Designing a minibinder for a bacterial nucleotidyltransferase domain

The surface this binder covers spans helices, strands and loops of a bacterial nucleotidyltransferase domain-containing protein, mixing aromatic and aliphatic side chains with polar and charged ones. The 65-residue binder meets it with its second and third helices and the loop between them.

Target: MDKLKRAIECIKKYNPEKIILFSSYACGEIDEYSNMNFVVIKRTDKRFLERLIEVVKFIDNDLGHVNIFVYTPEEFEDMIKTANPFILQALKEGKVVYELEKENQNTVK

Starting binder: SLEEAIEKVKNPEIRSRLLQAFRQFIFFQSYFGKRGFSEEDIRKLEKMARKWEKELIEEVEKELQ

All structures and binding effects here are computed and would need confirming by experiment. Each design mutates the parent, the best binder so far, which changes only where stated.

1. Problem: Binder Glu55, in helix 3, lies against target Arg47 and Leu49 and hydrogen-bonds to the backbone of Phe48 and Leu49. Is the predicted effect of E55R on affinity positive, negative, or null? Solution: Negative. Arginine only grazes target Phe48, and binder Gln24 loses target Phe69. A cation probably cannot replace a carboxylate that accepts backbone hydrogen bonds.

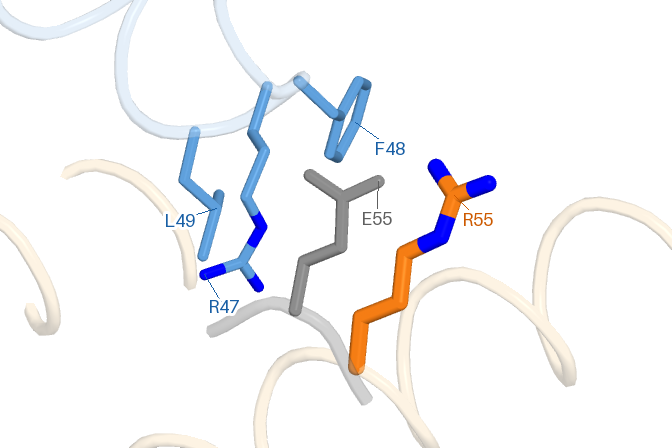
E55R beside target Arg47, Phe48 and Leu49, with the old side chain gray, the new one orange and target residues blue. Only one of the repeated predictions is pictured each time, with dashes for its possible hydrogen bonds; some don't hold up in repeat predictions, and the text doesn't count them.

2. Problem: Would you expect E55K, replacing the same backbone-bonded glutamate, to destabilise the complex? Solution: Yes, it is likely destabilised. Lysine hardly reaches target Leu49, and binder Glu58 loses its salt bridge to target Arg47. Lysine cannot accept those hydrogen bonds either.

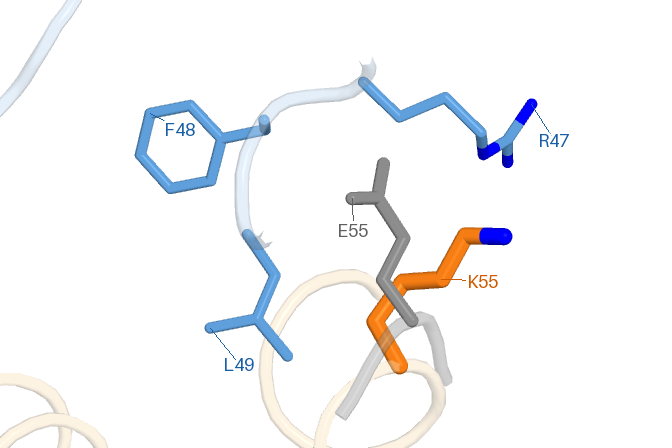
E55K with target Arg47, Phe48 and Leu49.

3. Problem: Is binding preserved when E55Y puts an uncharged ring there? Solution: No, predicted binding is reduced. Tyrosine just brushes target Leu49, and binder Arg17 loses target Val56. The backbone bonds vanish again, suggesting that positive charge is not the whole difficulty.

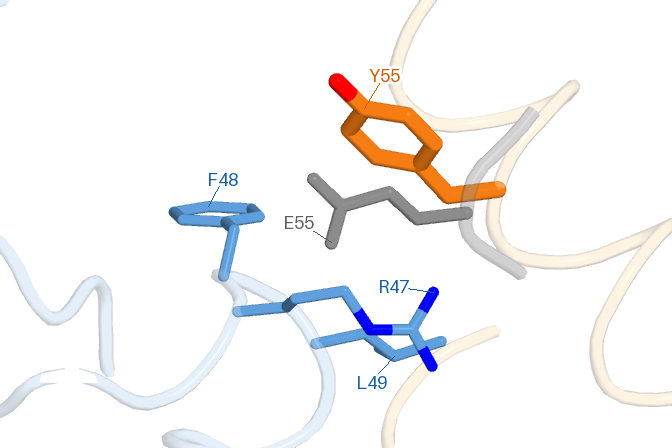
E55Y with target Arg47, Phe48 and Leu49.

4. Problem: Binder Glu59, a turn further along, touches target Leu49 near the like-charged Glu50. Is the predicted effect of E59R positive, negative, or null? Solution: Positive. Arginine keeps the Leu49 contact and forms a salt bridge with Glu50, apparently turning repulsion into attraction. This design becomes the parent.

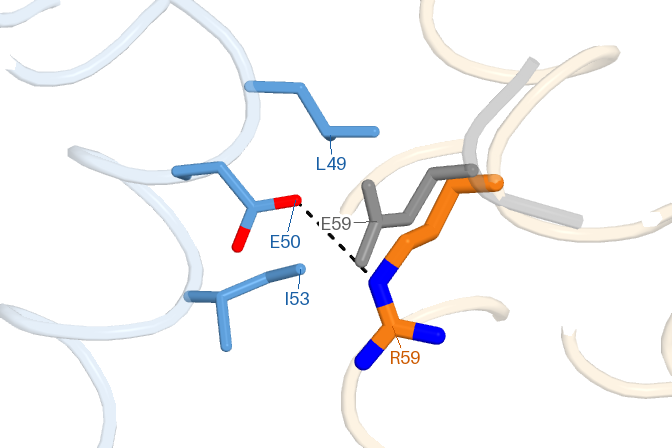
E59R with target Leu49, Glu50 and Ile53.

5. Problem: Binder Arg23, in helix 2, rests on target His65. Would you expect R23Y to destabilise the complex? Solution: No, stability likely stays about the same. Tyrosine finds no lasting partner, while binder Phe32 gains target Phe86. The His65 contact seems dispensable.

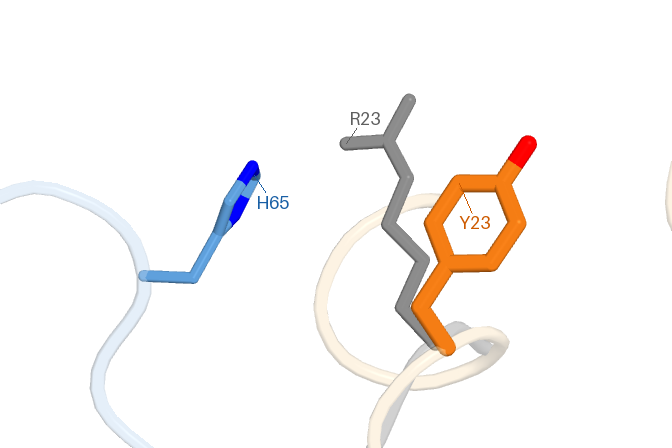
R23Y with target His65.

6. Problem: Binder Glu55 still touches target Arg47 and Leu49, bonding to the latter's backbone. Is binding preserved in the E55D variant? Solution: No, it is predicted to fall. Aspartate scarcely meets either residue, and binder Glu58 loses its bridge to Arg47. The charge is unchanged, so glutamate's reach probably matters too.

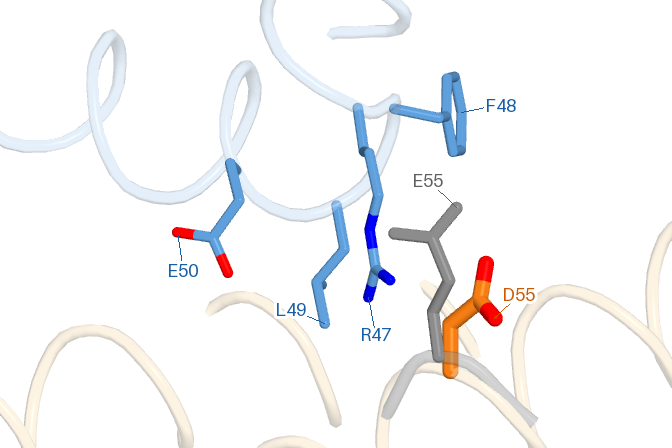
E55D with target Arg47, Phe48, Leu49 and Glu50.

7. Problem: Binder Ala21, in helix 2, grazes target Leu49 and Leu52, while binder Lys44, in helix 3, touches target Pro85. Is the predicted effect of A21L with K44R positive, negative, or null? Solution: Negative. Leucine packs against target Leu49, Leu52 and Ile53, and arginine bonds to the backbone of target Thr82 and Ala83. However, binder Gln20 loses a backbone bond to target Val66, and binder Gln24 loses packing on target Leu52 and Ile68. Added bulk may displace helix 2, though neither mutation is isolated.

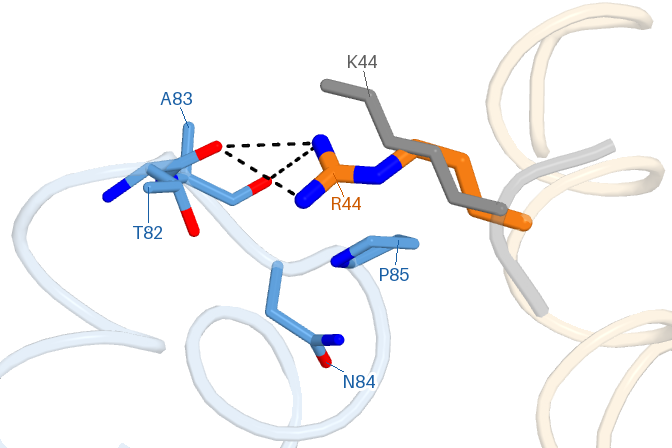
K44R with target Thr82, Ala83, Asn84 and Pro85.

8. Problem: Binder Tyr31, in helix 2, lies against target Phe22, Phe86 and Gln89 and hydrogen-bonds to Glu93. Would you expect Y31D to destabilise the complex? Solution: Yes, it is likely severely destabilised. No reliable binding arrangement emerges. Aspartate presumably forfeits the aromatic packing while bringing negative charge near Glu93.

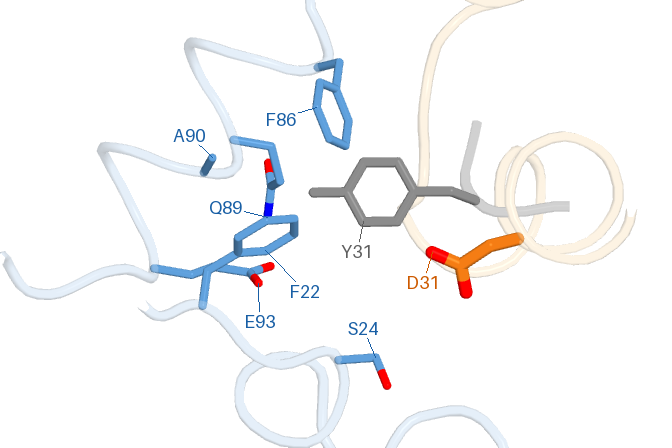
Y31D with target Phe22, Phe86, Gln89 and Glu93.

9. Problem: Binder Phe27, in helix 2, covers target strand residues Asn37, Asn67 and Phe69. Is binding preserved in the F27W variant? Solution: Preserved and improved, by prediction. Tryptophan keeps these contacts and adds target Phe22, so its broader ring probably fills spare room. This design becomes the parent.

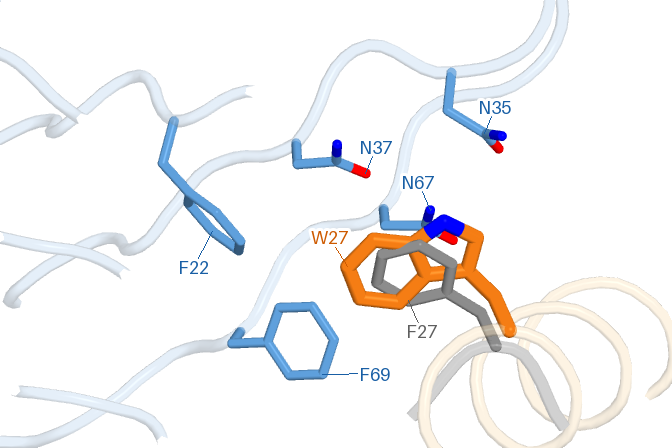
F27W with target Phe22, Asn37, Asn67 and Phe69.

10. Problem: Binder Trp52, in helix 3, contacts target Phe48 and Phe69. Is the predicted effect of W52F positive, negative, or null? Solution: Positive. Phenylalanine keeps Phe48 and trades Phe69 for target Leu49. The smaller ring may sit more comfortably against that helix. The parent now carries W52F.

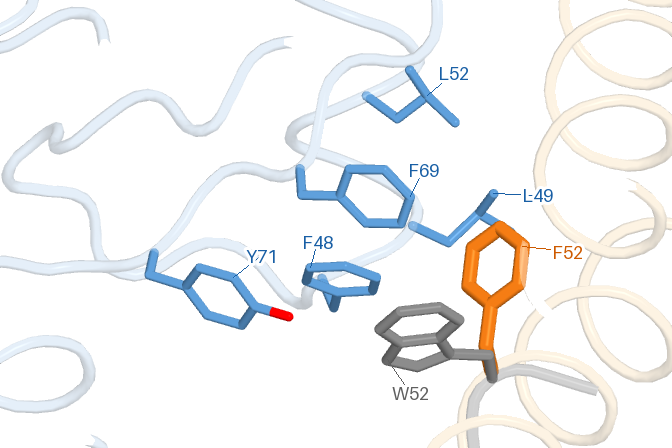
W52F with target Phe48, Leu49, Leu52 and Phe69.

11. Problem: In helix 3, binder Asp41 touches target Pro85, and binder Leu45 touches Pro85 and Phe86. Would you expect D41G with L45I to destabilise the complex? Solution: Yes, it is likely destabilised. Isoleucine keeps both partners, but glycine hardly meets Pro85, and binder Arg17 loses target Ile53, despite gains elsewhere. Both replacements are poorer helix formers, so either could be responsible.

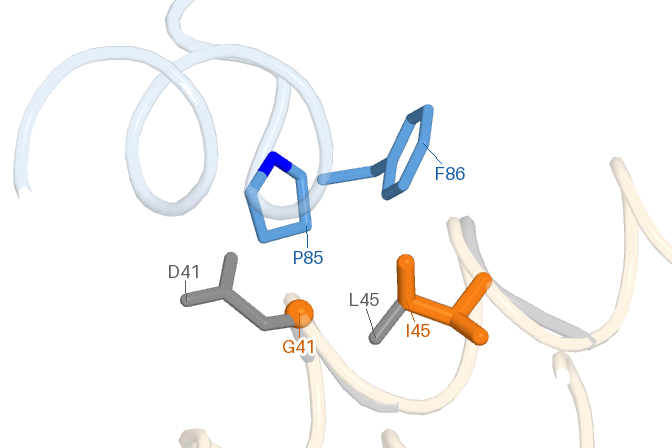
D41G and L45I with target Pro85 and Phe86.

12. Problem: Binder Gln24, in helix 2, touches target Leu52, Asn67 and Phe69 and bonds to the backbone of Ile68. Binder Arg59 touches target Leu49 and pairs with Glu50. Is binding preserved with Q24T and R59A? Solution: Yes, predicted binding is essentially preserved. Threonine keeps the packing and bonds instead to target His65 and Asn67, while alanine gives up the salt bridge. A gain and a loss may cancel.

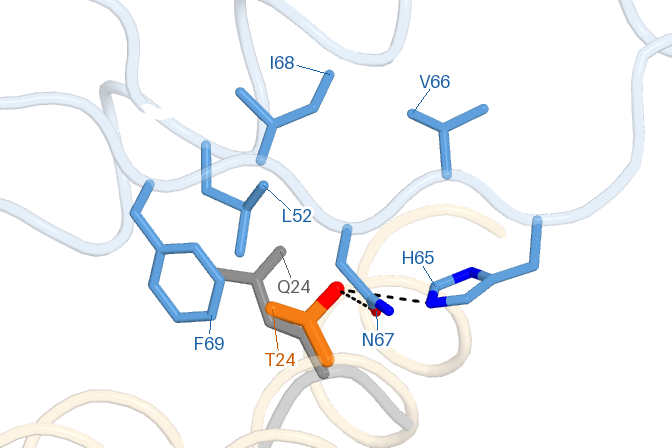
Q24T with target Leu52, His65, Asn67, Ile68 and Phe69.

13. Problem: Binder Met48, in helix 3, rests on target Phe86. Is the predicted effect of M48F positive, negative, or null? Solution: Strongly negative. The ring loses Phe86 and only skims target Asn84, while binder Arg17 loses target Ile53. A rigid ring probably cannot fit where flexible methionine does.

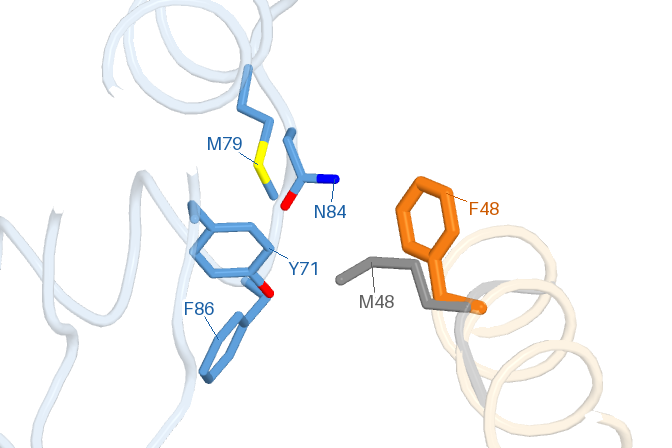
M48F with target Tyr71, Met79, Asn84 and Phe86.

14. Problem: In helix 3, binder Leu45 contacts target Pro85 and Phe86, and binder Leu56 contacts target Leu49. Would you expect L45F with L56H to destabilise the complex? Solution: Yes, it is likely greatly destabilised. The model cannot place the binder convincingly. Crowding by phenylalanine or histidine's polarity in a greasy spot could each explain this.

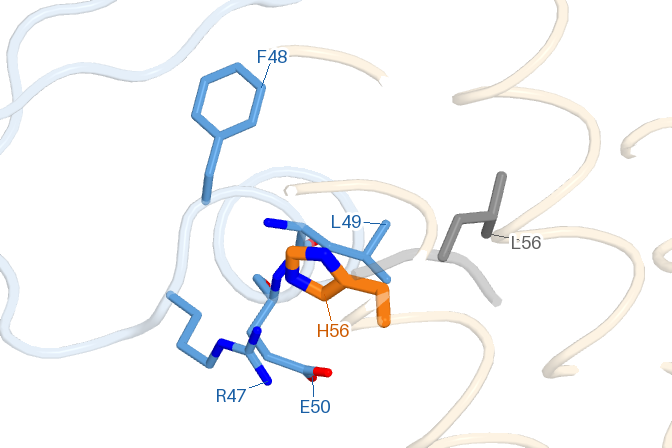
L56H laid onto the parent's pose, with target Arg47, Phe48, Leu49 and Glu50.

15. Problem: Binder Arg17, in helix 2, lies along target Ile53, Val56 and the like-charged Lys57. Is binding preserved in the R17Y variant? Solution: Yes, it is predicted to hold about level. Tyrosine touches the same residues without the repulsion, suggesting that charge matters little here.

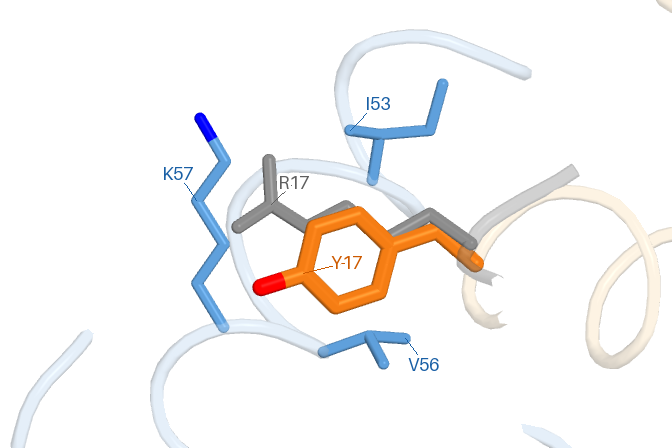
R17Y with target Ile53, Val56 and Lys57.

16. Problem: Binder Asp41 sits against target Pro85. Is the predicted effect of D41N positive, negative, or null? Solution: Essentially null. The similarly shaped asparagine keeps that contact, although binder Arg17 loses target Ile53. The charge at position 41 seems unnecessary.

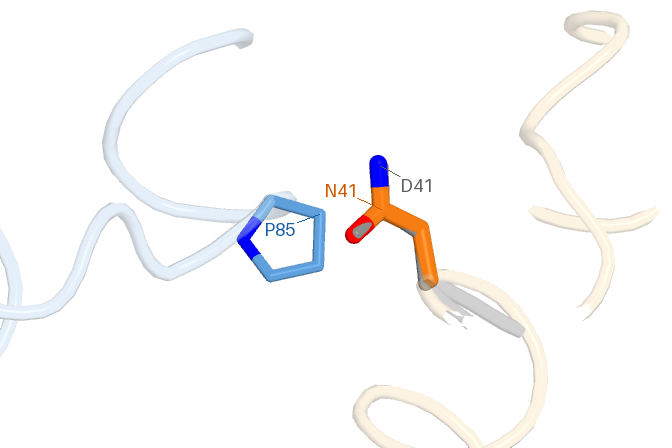
D41N with target Pro85.

17. Problem: Binder Gln24 still touches target Leu52, Asn67 and Phe69 and bonds to Ile68's backbone, while binder Lys44 touches target Pro85. Would you expect Q24T with K44V to destabilise the complex? Solution: No, it is likely stabilised. Threonine again bonds to target His65 and Asn67, and valine keeps Pro85. Binder Ala21 and Phe52 gain target Leu52 and binder Arg59 gains target Ile53, although binder Gln20 and Phe52 shed other contacts. Shorter side chains may let the helices settle closer, but neither mutation is tested alone. Both pass into the parent.

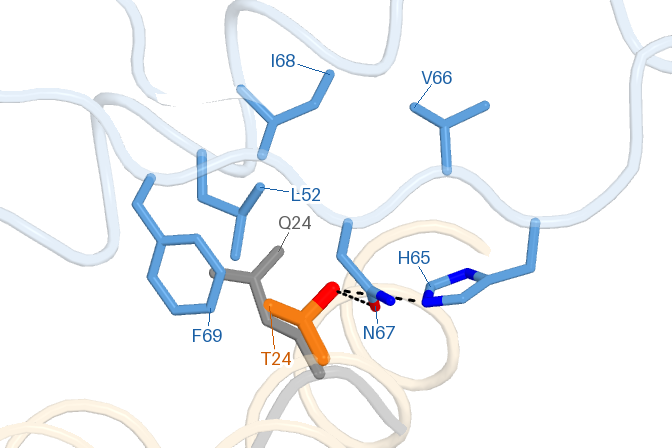
Q24T with target Leu52, His65, Asn67, Ile68 and Phe69.

18. Problem: Binder Arg35, in the loop, forms a salt bridge with target Glu93. Is binding preserved in the R35M variant? Solution: Yes, predicted binding is about the same. Methionine leans on target Gln89 instead, which may make up for the bridge.

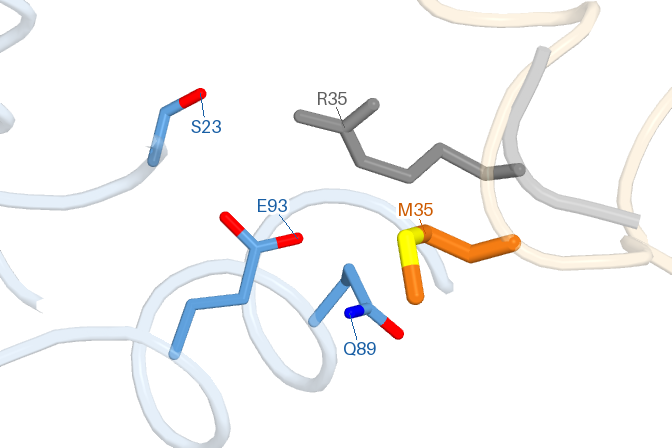
R35M with target Ser23, Gln89 and Glu93.

19. Problem: Binder Phe28, in helix 2, contacts target Phe69 and Phe86. Is the predicted effect of F28I positive, negative, or null? Solution: Negative. Isoleucine keeps both partners and binder Met48 gains target Asn84, but binder Thr24 loses packing on target Asn67 and binder Arg59 loses target Ile53. A flat ring probably fits these aromatic neighbours better.

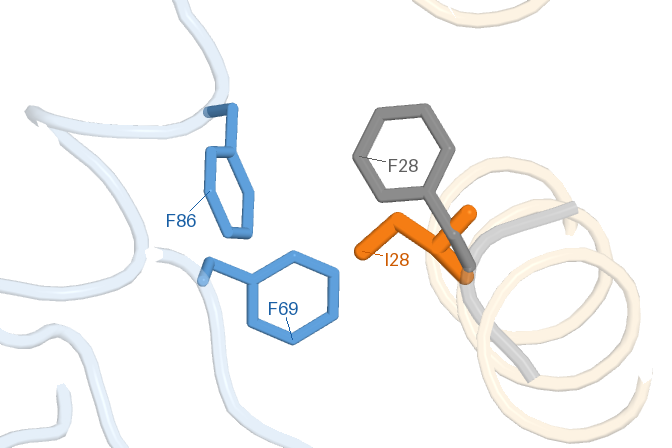
F28I with target Phe69 and Phe86.

The best is design 17, which carries Q24T, F27W, K44V, W52F and E59R and is predicted to bind far better than the starting binder.

Final binder: SLEEAIEKVKNPEIRSRLLQAFRTFIWFQSYFGKRGFSEEDIRVLEKMARKFEKELIERVEKELQ

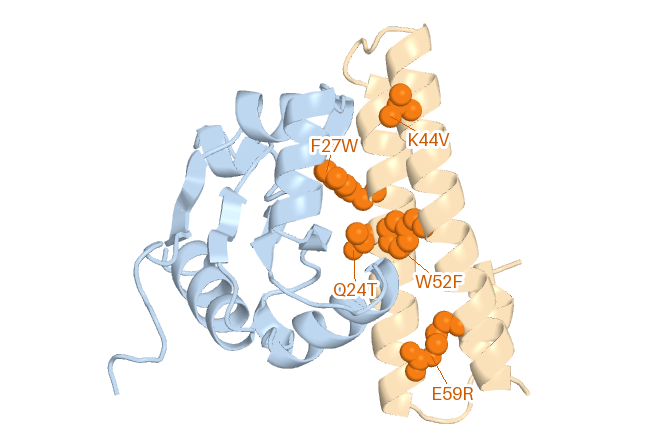
The final complex, with the target pale blue, the binder pale orange and the mutated side chains as orange spheres.

The predictions favor a binder that covers target Phe22, Phe69 and Phe86 with aromatic rings: tryptophan at 27, phenylalanine at 28 and tyrosine at 31, whose hydroxyl reaches target Glu93. Along helix 3 they favor flexible methionine at 48, phenylalanine over tryptophan at 52, and keeping the leucines at 45 and 56. Glutamate at 55 supplies the charge and length to bond to the target backbone, and arginine at 59 complements target Glu50. Threonine at 24 and valine at 44 are favored as a pair.

Binder positions 17, 23, 35 and 41 each tolerate the single mutation tried. The predictions argue most strongly against aspartate at 31, a ring at 48 and L45F combined with L56H, and also against every replacement tried for Glu55.